# Interface edits in a minibinder against a DUF1488 family protein

The target was a DUF1488 family protein from an unclassified Polaromonas.

Target sequence: MESQNVEDHGEWLSFSLSHAGTTIPVRISREAMEEFFGAVPGPDSLKKAYEGDAEMIHARAADMVVAGKSYTPENPLVLGMEDF

Starting binder sequence: SPRTVEEVRADIARLRRPIRRIEEMLAELARRGPSEDGEFLRRALEKFVGRLQRETAEAERELARLL

In silico complex, binder last:
Amino acid sequence: MESQNVEDHGEWLSFSLSHAGTTIPVRISREAMEEFFGAVPGPDSLKKAYEGDAEMIHARAADMVVAGKSYTPENPLVLGMEDF
Amino acid sequence: SPRTVEEVRADIARLRRPIRRIEEMLAELARRGPSEDGEFLRRALEKFVGRLQRETAEAERELARLL
Repeated sequence: MESQNVEDHGEWLSFSLSHAGTTIPVRISREAMEEFFGAVPGPDSLKKAYEGDAEMIHARAADMVVAGKSYTPENPLVLGMEDF
Repeated sequence: SPRTVEEVRADIARLRRPIRRIEEMLAELARRGPSEDGEFLRRALEKFVGRLQRETAEAERELARLL
């Protein structure tokens, strides 16, 4: 699975996930990135942590996609502390 | 410089929680029928937990040397 448009928003990281022919906007909290994927406080740390464990993040997000649900940037798939 | 017993015990405790969580997720996946998303997640979880288990084993050996 591939991702695009990785953006650091400070309190979360956003990216697009290609899943079953559809582009899914995804958001993962800074808390989860710090707890599970080694993000440190400070700028650019979310992208670095994402690059280190993109496979795990993508795999979890893909499994959480609800078939038939519409995901938009305003209403994205959200991953948090409870999901790892 | 060598770490203290307390520092090593804290690392072991920190590693055990995510290991248990991942083992639970793997057990849940095993109960589901096969799917492409489930197999992708299973492979990723196995890699991730394997790394954590190796880190825990190293910490346990370090603890044994300190005690």

Every structure and effect reported here was computationally predicted rather than measured.

## Leucine 41 to valine and alanine 44 to leucine

Changing leucine 41 to valine and alanine 44 to leucine greatly reduced predicted binding relative to the starting design. On the binder's second helix, Leu41 had rested against target Ala59, Arg60 and Asp63, and Ala44 against target Met56. The variant could not be placed reliably, and neither edit could be blamed individually.

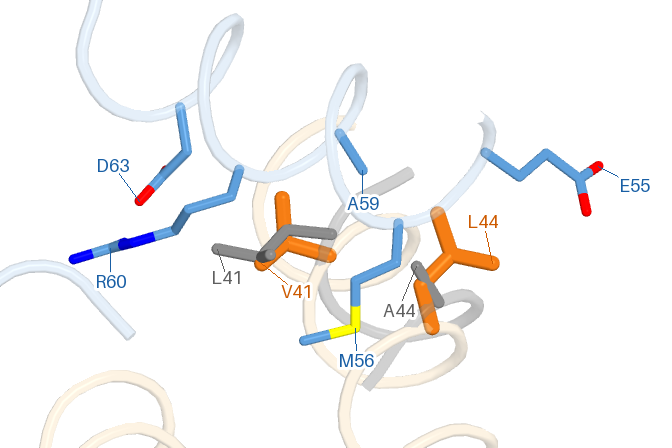
Leucine 41 to valine and alanine 44 to leucine (old side chains gray, new orange), with target Met56, Ala59, Arg60 and Asp63 in blue. Here and below, any dashes link polar atoms that lie close in one sampled model; some don't hold up in repeat predictions, and the text doesn't count them.

## Phenylalanine 48 to leucine

Predicted binding fell sharply with phenylalanine 48 to leucine. Both side chains touched target Phe37 and Met56, so the aromatic ring probably filled this hydrophobic patch better. Added contacts from binder Arg21 to target Phe36 and binder Leu41 to target Met56 did not compensate.

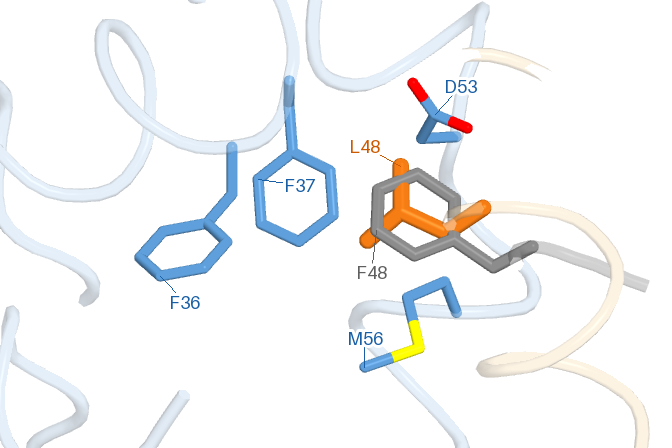
Phenylalanine 48 to leucine, beside target Phe37 and Met56.

## Alanine 44 to tryptophan and phenylalanine 48 to histidine

Together, alanine 44 to tryptophan and phenylalanine 48 to histidine strongly reduced predicted binding. Both original residues had touched target Met56, and no dependable complex emerged without them. Crowding by tryptophan or the polarity of histidine could have been responsible.

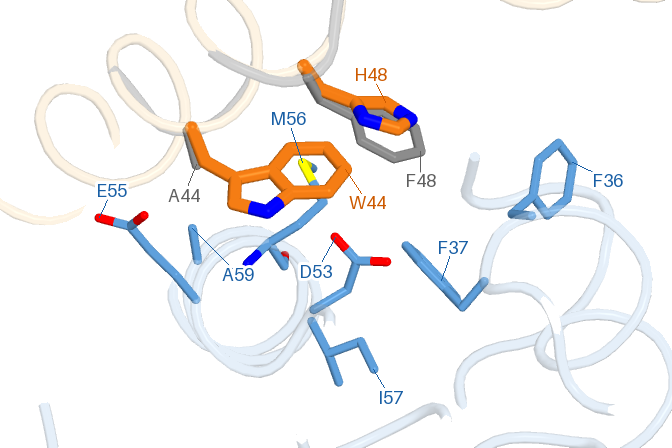
Alanine 44 to tryptophan and phenylalanine 48 to histidine, overlaid on the earlier pose near target Phe37 and Met56.

## Alanine 44 to leucine

Alone, alanine 44 to leucine greatly reduced predicted binding. Leucine kept target Met56 and reached Glu55, but binder Asp37 lost its hydrogen bond to target His19, and binder Leu41 lost target Arg60. The extra bulk may have kept the helix from seating closely.

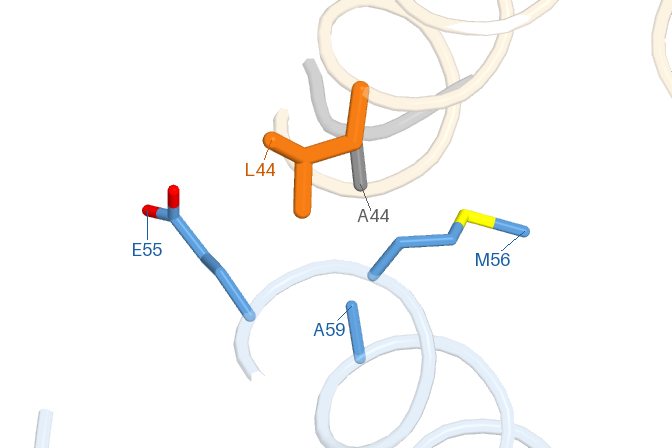
Alanine 44 to leucine, with target Glu55, Met56 and Ala59.

## Glycine 38 to tyrosine

With glycine 38 to tyrosine, predicted binding was far below that of the starting design. Glycine had only grazed target Asp63, and the variant's placement was uncertain. There may have been no room for a ring at this point on the second helix.

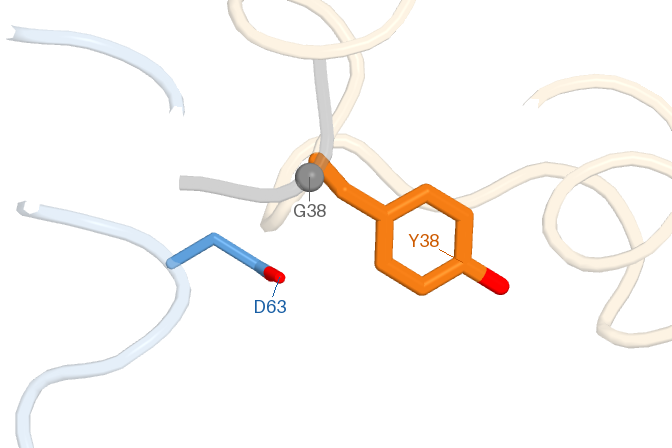
Glycine 38 to tyrosine, near target Asp63.

## Methionine 25 to leucine

Editing methionine 25 to leucine greatly improved predicted binding, making this variant the best design so far. This first-helix position kept its contact with target Phe84 and added Arg60. Binder Ile22 also reached target Phe84, while binder Arg21 gained target Phe36 and moved its hydrogen bond from the backbone of target Glu82 to that of Met81. The branched, less flexible leucine may have settled the helix against the target's C-terminal end.

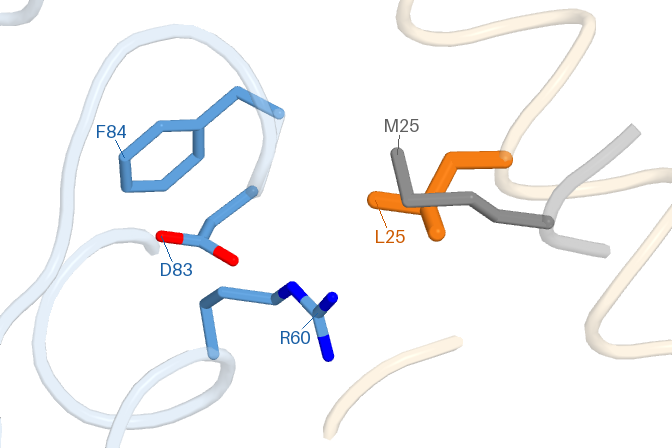
Methionine 25 to leucine, with target Arg60 and Phe84.

## Aspartate 37 to valine

In the Leu25 design, aspartate 37 to valine reduced predicted binding. Aspartate had hydrogen-bonded to target His19 and lain against Asp63, whereas valine only brushed the latter. Its side chain cannot form hydrogen bonds, a loss that probably outweighed a new contact between binder Ile22 and target Met56.

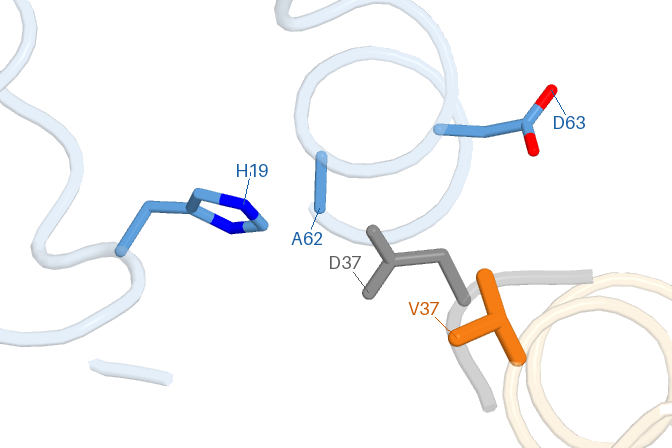
Aspartate 37 to valine, near target His19 and Asp63.

## Leucine 41 to glutamate

Predicted binding dropped steeply with leucine 41 to glutamate. Leucine had covered target Ala59, Arg60 and Asp63, and the variant had no reliable bound arrangement. Burying a carboxylate there was plausibly costly, even beside an arginine.

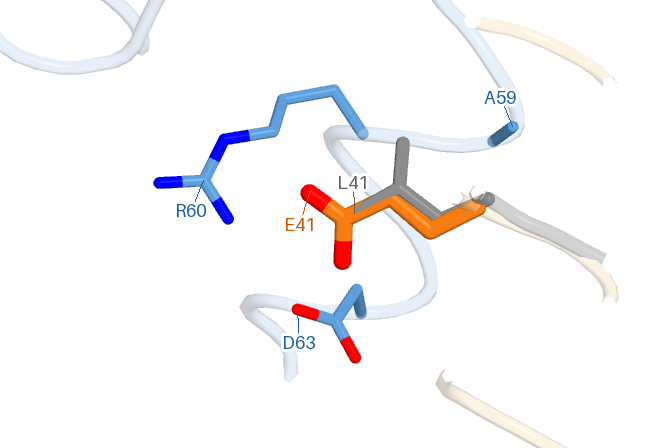
Leucine 41 to glutamate, overlaid on the earlier pose with target Ala59, Arg60 and Asp63.

## Arginine 17 to glutamine

Changing arginine 17 to glutamine greatly reduced predicted binding. Arginine had formed a salt bridge from the first helix to target Glu35, which the shorter, neutral glutamine scarcely reached. Binder Ile22 also lost target Phe84, so the effect may have extended beyond the charge pair.

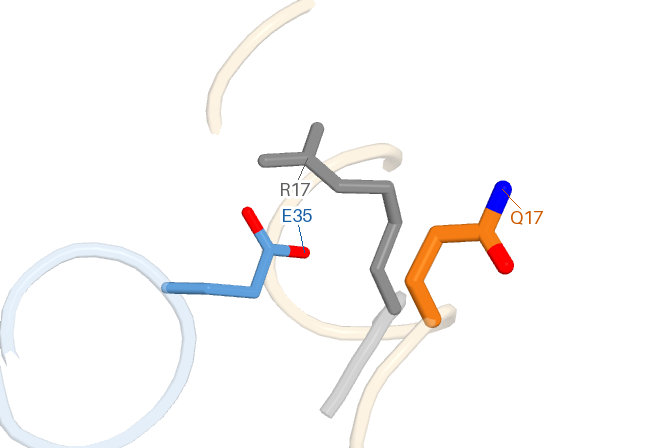
Arginine 17 to glutamine, beside target Glu35.

## Arginine 17 to proline and leucine 45 to valine

Predicted binding was essentially unchanged by arginine 17 to proline with leucine 45 to valine, and neither edit was kept. Proline gave up the salt bridge to target Glu35, while valine retained target Met56. Binder Ile22 gained target Phe36, and binder Leu25 lost target Arg60. The bridge thus appeared dispensable in this combination, although the contacts did not establish what offset its loss.

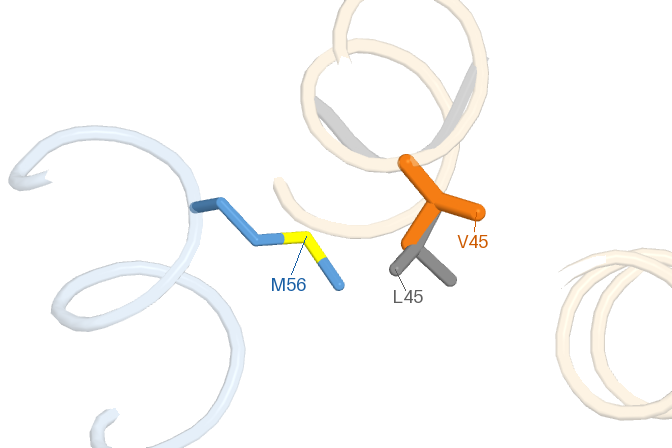
Leucine 45 to valine, with target Met56.

## Arginine 17 to tryptophan and arginine 51 to tyrosine

Combining arginine 17 to tryptophan with arginine 51 to tyrosine severely reduced predicted binding. The arginines had paired with target Glu35 and Asp53, respectively, and the variant gave no trustworthy complex. Lost charge, aromatic bulk or both may have mattered.

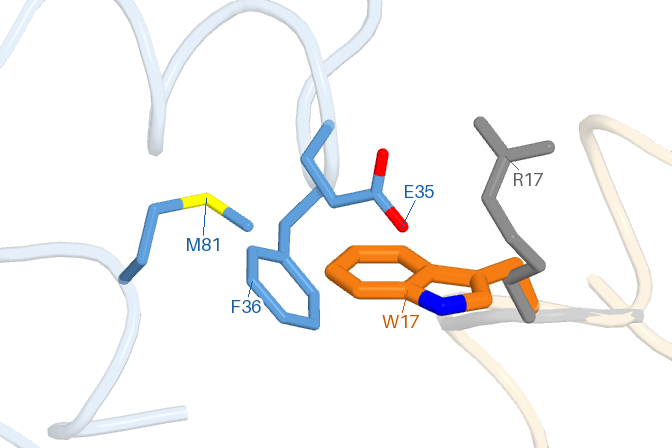
Arginine 17 to tryptophan, overlaid on the earlier pose near target Glu35, Phe36 and Met81.

## Alanine 44 to arginine and arginine 51 to alanine

A large reduction in predicted binding followed alanine 44 to arginine with arginine 51 to alanine. The new contacts were uncertain, but the edits put a long, charged residue where alanine had met target Met56 and removed the bridge to target Asp53. Crowding at position 44 would fit the earlier leucine result, though it was not isolated here.

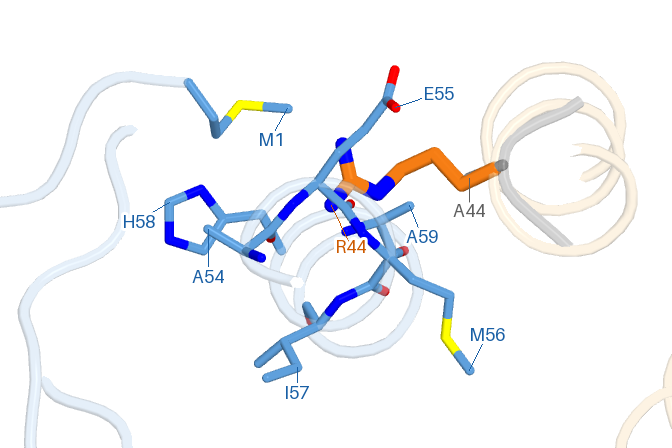
Alanine 44 to arginine, overlaid on the earlier pose near target Glu55, Met56 and Ala59.

## Leucine 41 to serine

Leucine 41 to serine left predicted binding much reduced, with no convincing placement on the target. Small, polar serine presumably could not replace leucine's packing across target Ala59, Arg60 and Asp63. Alongside the glutamate and valine variants, this suggested a need for both hydrophobicity and reach.

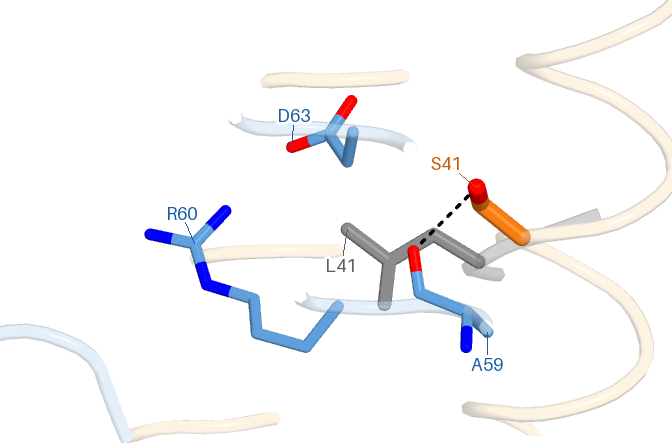
Leucine 41 to serine, with target Ala59, Arg60 and Asp63.

## Proline 18 to alanine

Proline 18 to alanine improved predicted binding and joined Leu25 in the best design so far. Alanine preserved the contact with target Phe36, while binder Arg14 newly lay against target Glu35 and hydrogen-bonded to its backbone. Proline lacks the amide hydrogen that supports a helix, so replacing it may have made the first helix more regular and brought Arg14 into position.

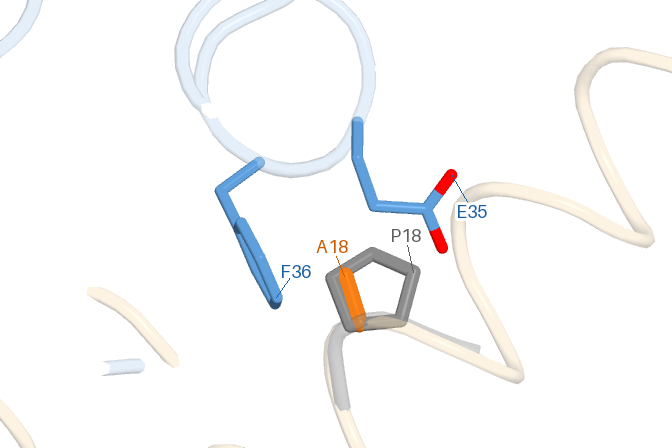
Proline 18 to alanine, beside target Glu35 and Phe36.

## Leucine 45 to alanine and arginine 51 to lysine

Leucine 45 to alanine with arginine 51 to lysine improved predicted binding further, and both were carried forward. Alanine still touched target Met56, while lysine kept the salt bridge to target Asp53 and added a hydrogen bond to the backbone of target Gly52. Binder Leu41 gained contact with target Met56, and binder Ala44 with target Glu55 and Met56. Less bulk may have let the second helix approach more closely, but the two contributions could not be separated.

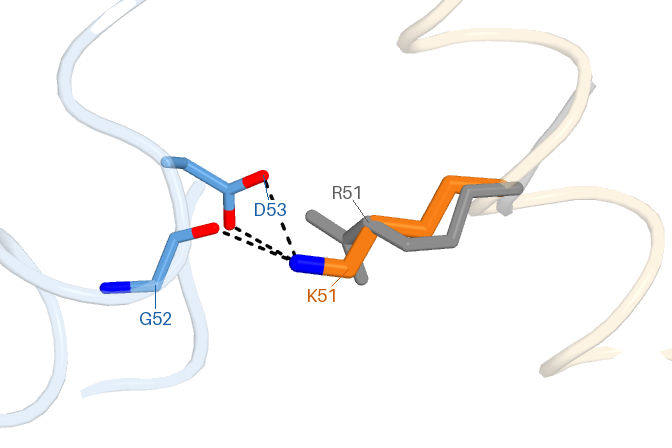
Arginine 51 to lysine, with target Gly52 and Asp53.

## Alanine 18 to tyrosine

Against the best design so far, alanine 18 to tyrosine greatly reduced predicted binding. Tyrosine retained target Phe36 and hydrogen-bonded to the side chain and backbone of target Glu35. However, that glutamate lost its packing with binder Arg14 and its salt bridge with binder Arg17, and binder Arg21 no longer lay against target Phe84. The ring apparently made its contacts at its neighbors' expense.

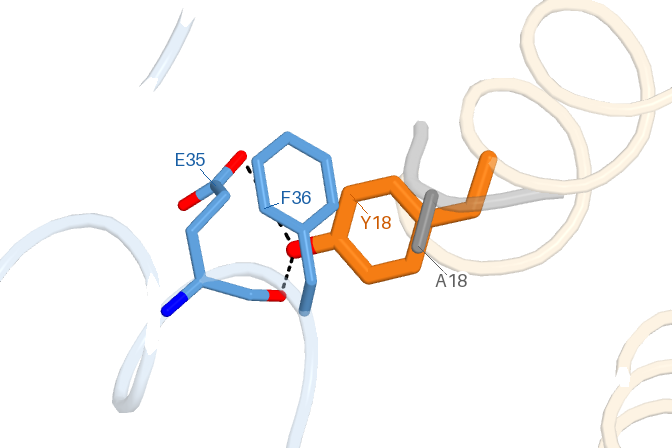
Alanine 18 to tyrosine, beside target Glu35 and Phe36.

## The final design and the target's preferences

The best design overall combined proline 18 to alanine, methionine 25 to leucine, leucine 45 to alanine and arginine 51 to lysine. Its predicted binding was greatly improved over the start, and its interface was modelled with confidence.

Final binder sequence: SPRTVEEVRADIARLRRAIRRIEELLAELARRGPSEDGEFLRRAAEKFVGKLQRETAEAERELARLL

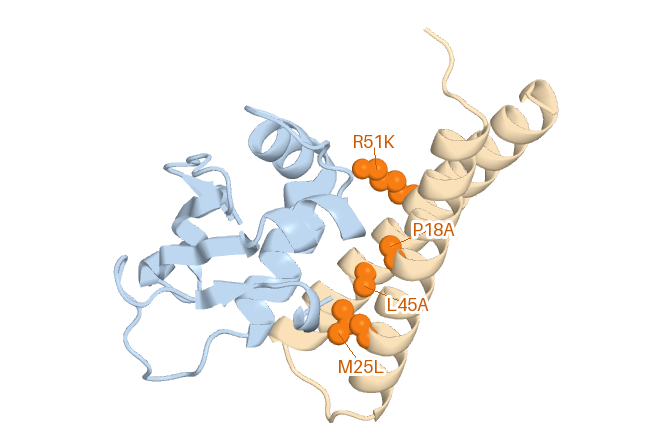
The final complex, with the target pale blue, the binder pale orange and side chains differing from the start as orange spheres.

The predictions favored a closely fitted hydrophobic center, with binder Leu41 across target Met56, Ala59 and Arg60, and aromatic binder Phe48 against target Phe37 and Met56. Small residues suited binder positions 18, 38 and 44, as did alanine at 45 when paired with Lys51. Leucine was preferred to methionine at 25, although its direct contacts did not persist in the final model.

Around this center, the favored design used complementary polar groups. Binder Arg17, Arg32, Lys47 and Lys51 paired with target Glu35, Asp63, Glu55 and Asp53, respectively, though positions 32 and 47 were never varied. Binder Asp37 hydrogen-bonded to target His19, and binder Arg14 and Arg21 to the target's backbone. The predictions disfavored polar residues at binder position 41, glutamine at 17, valine at 37, loss of the phenyl ring at 48, and bulk at 18, 38 or 44, even where the larger side chain added contacts of its own.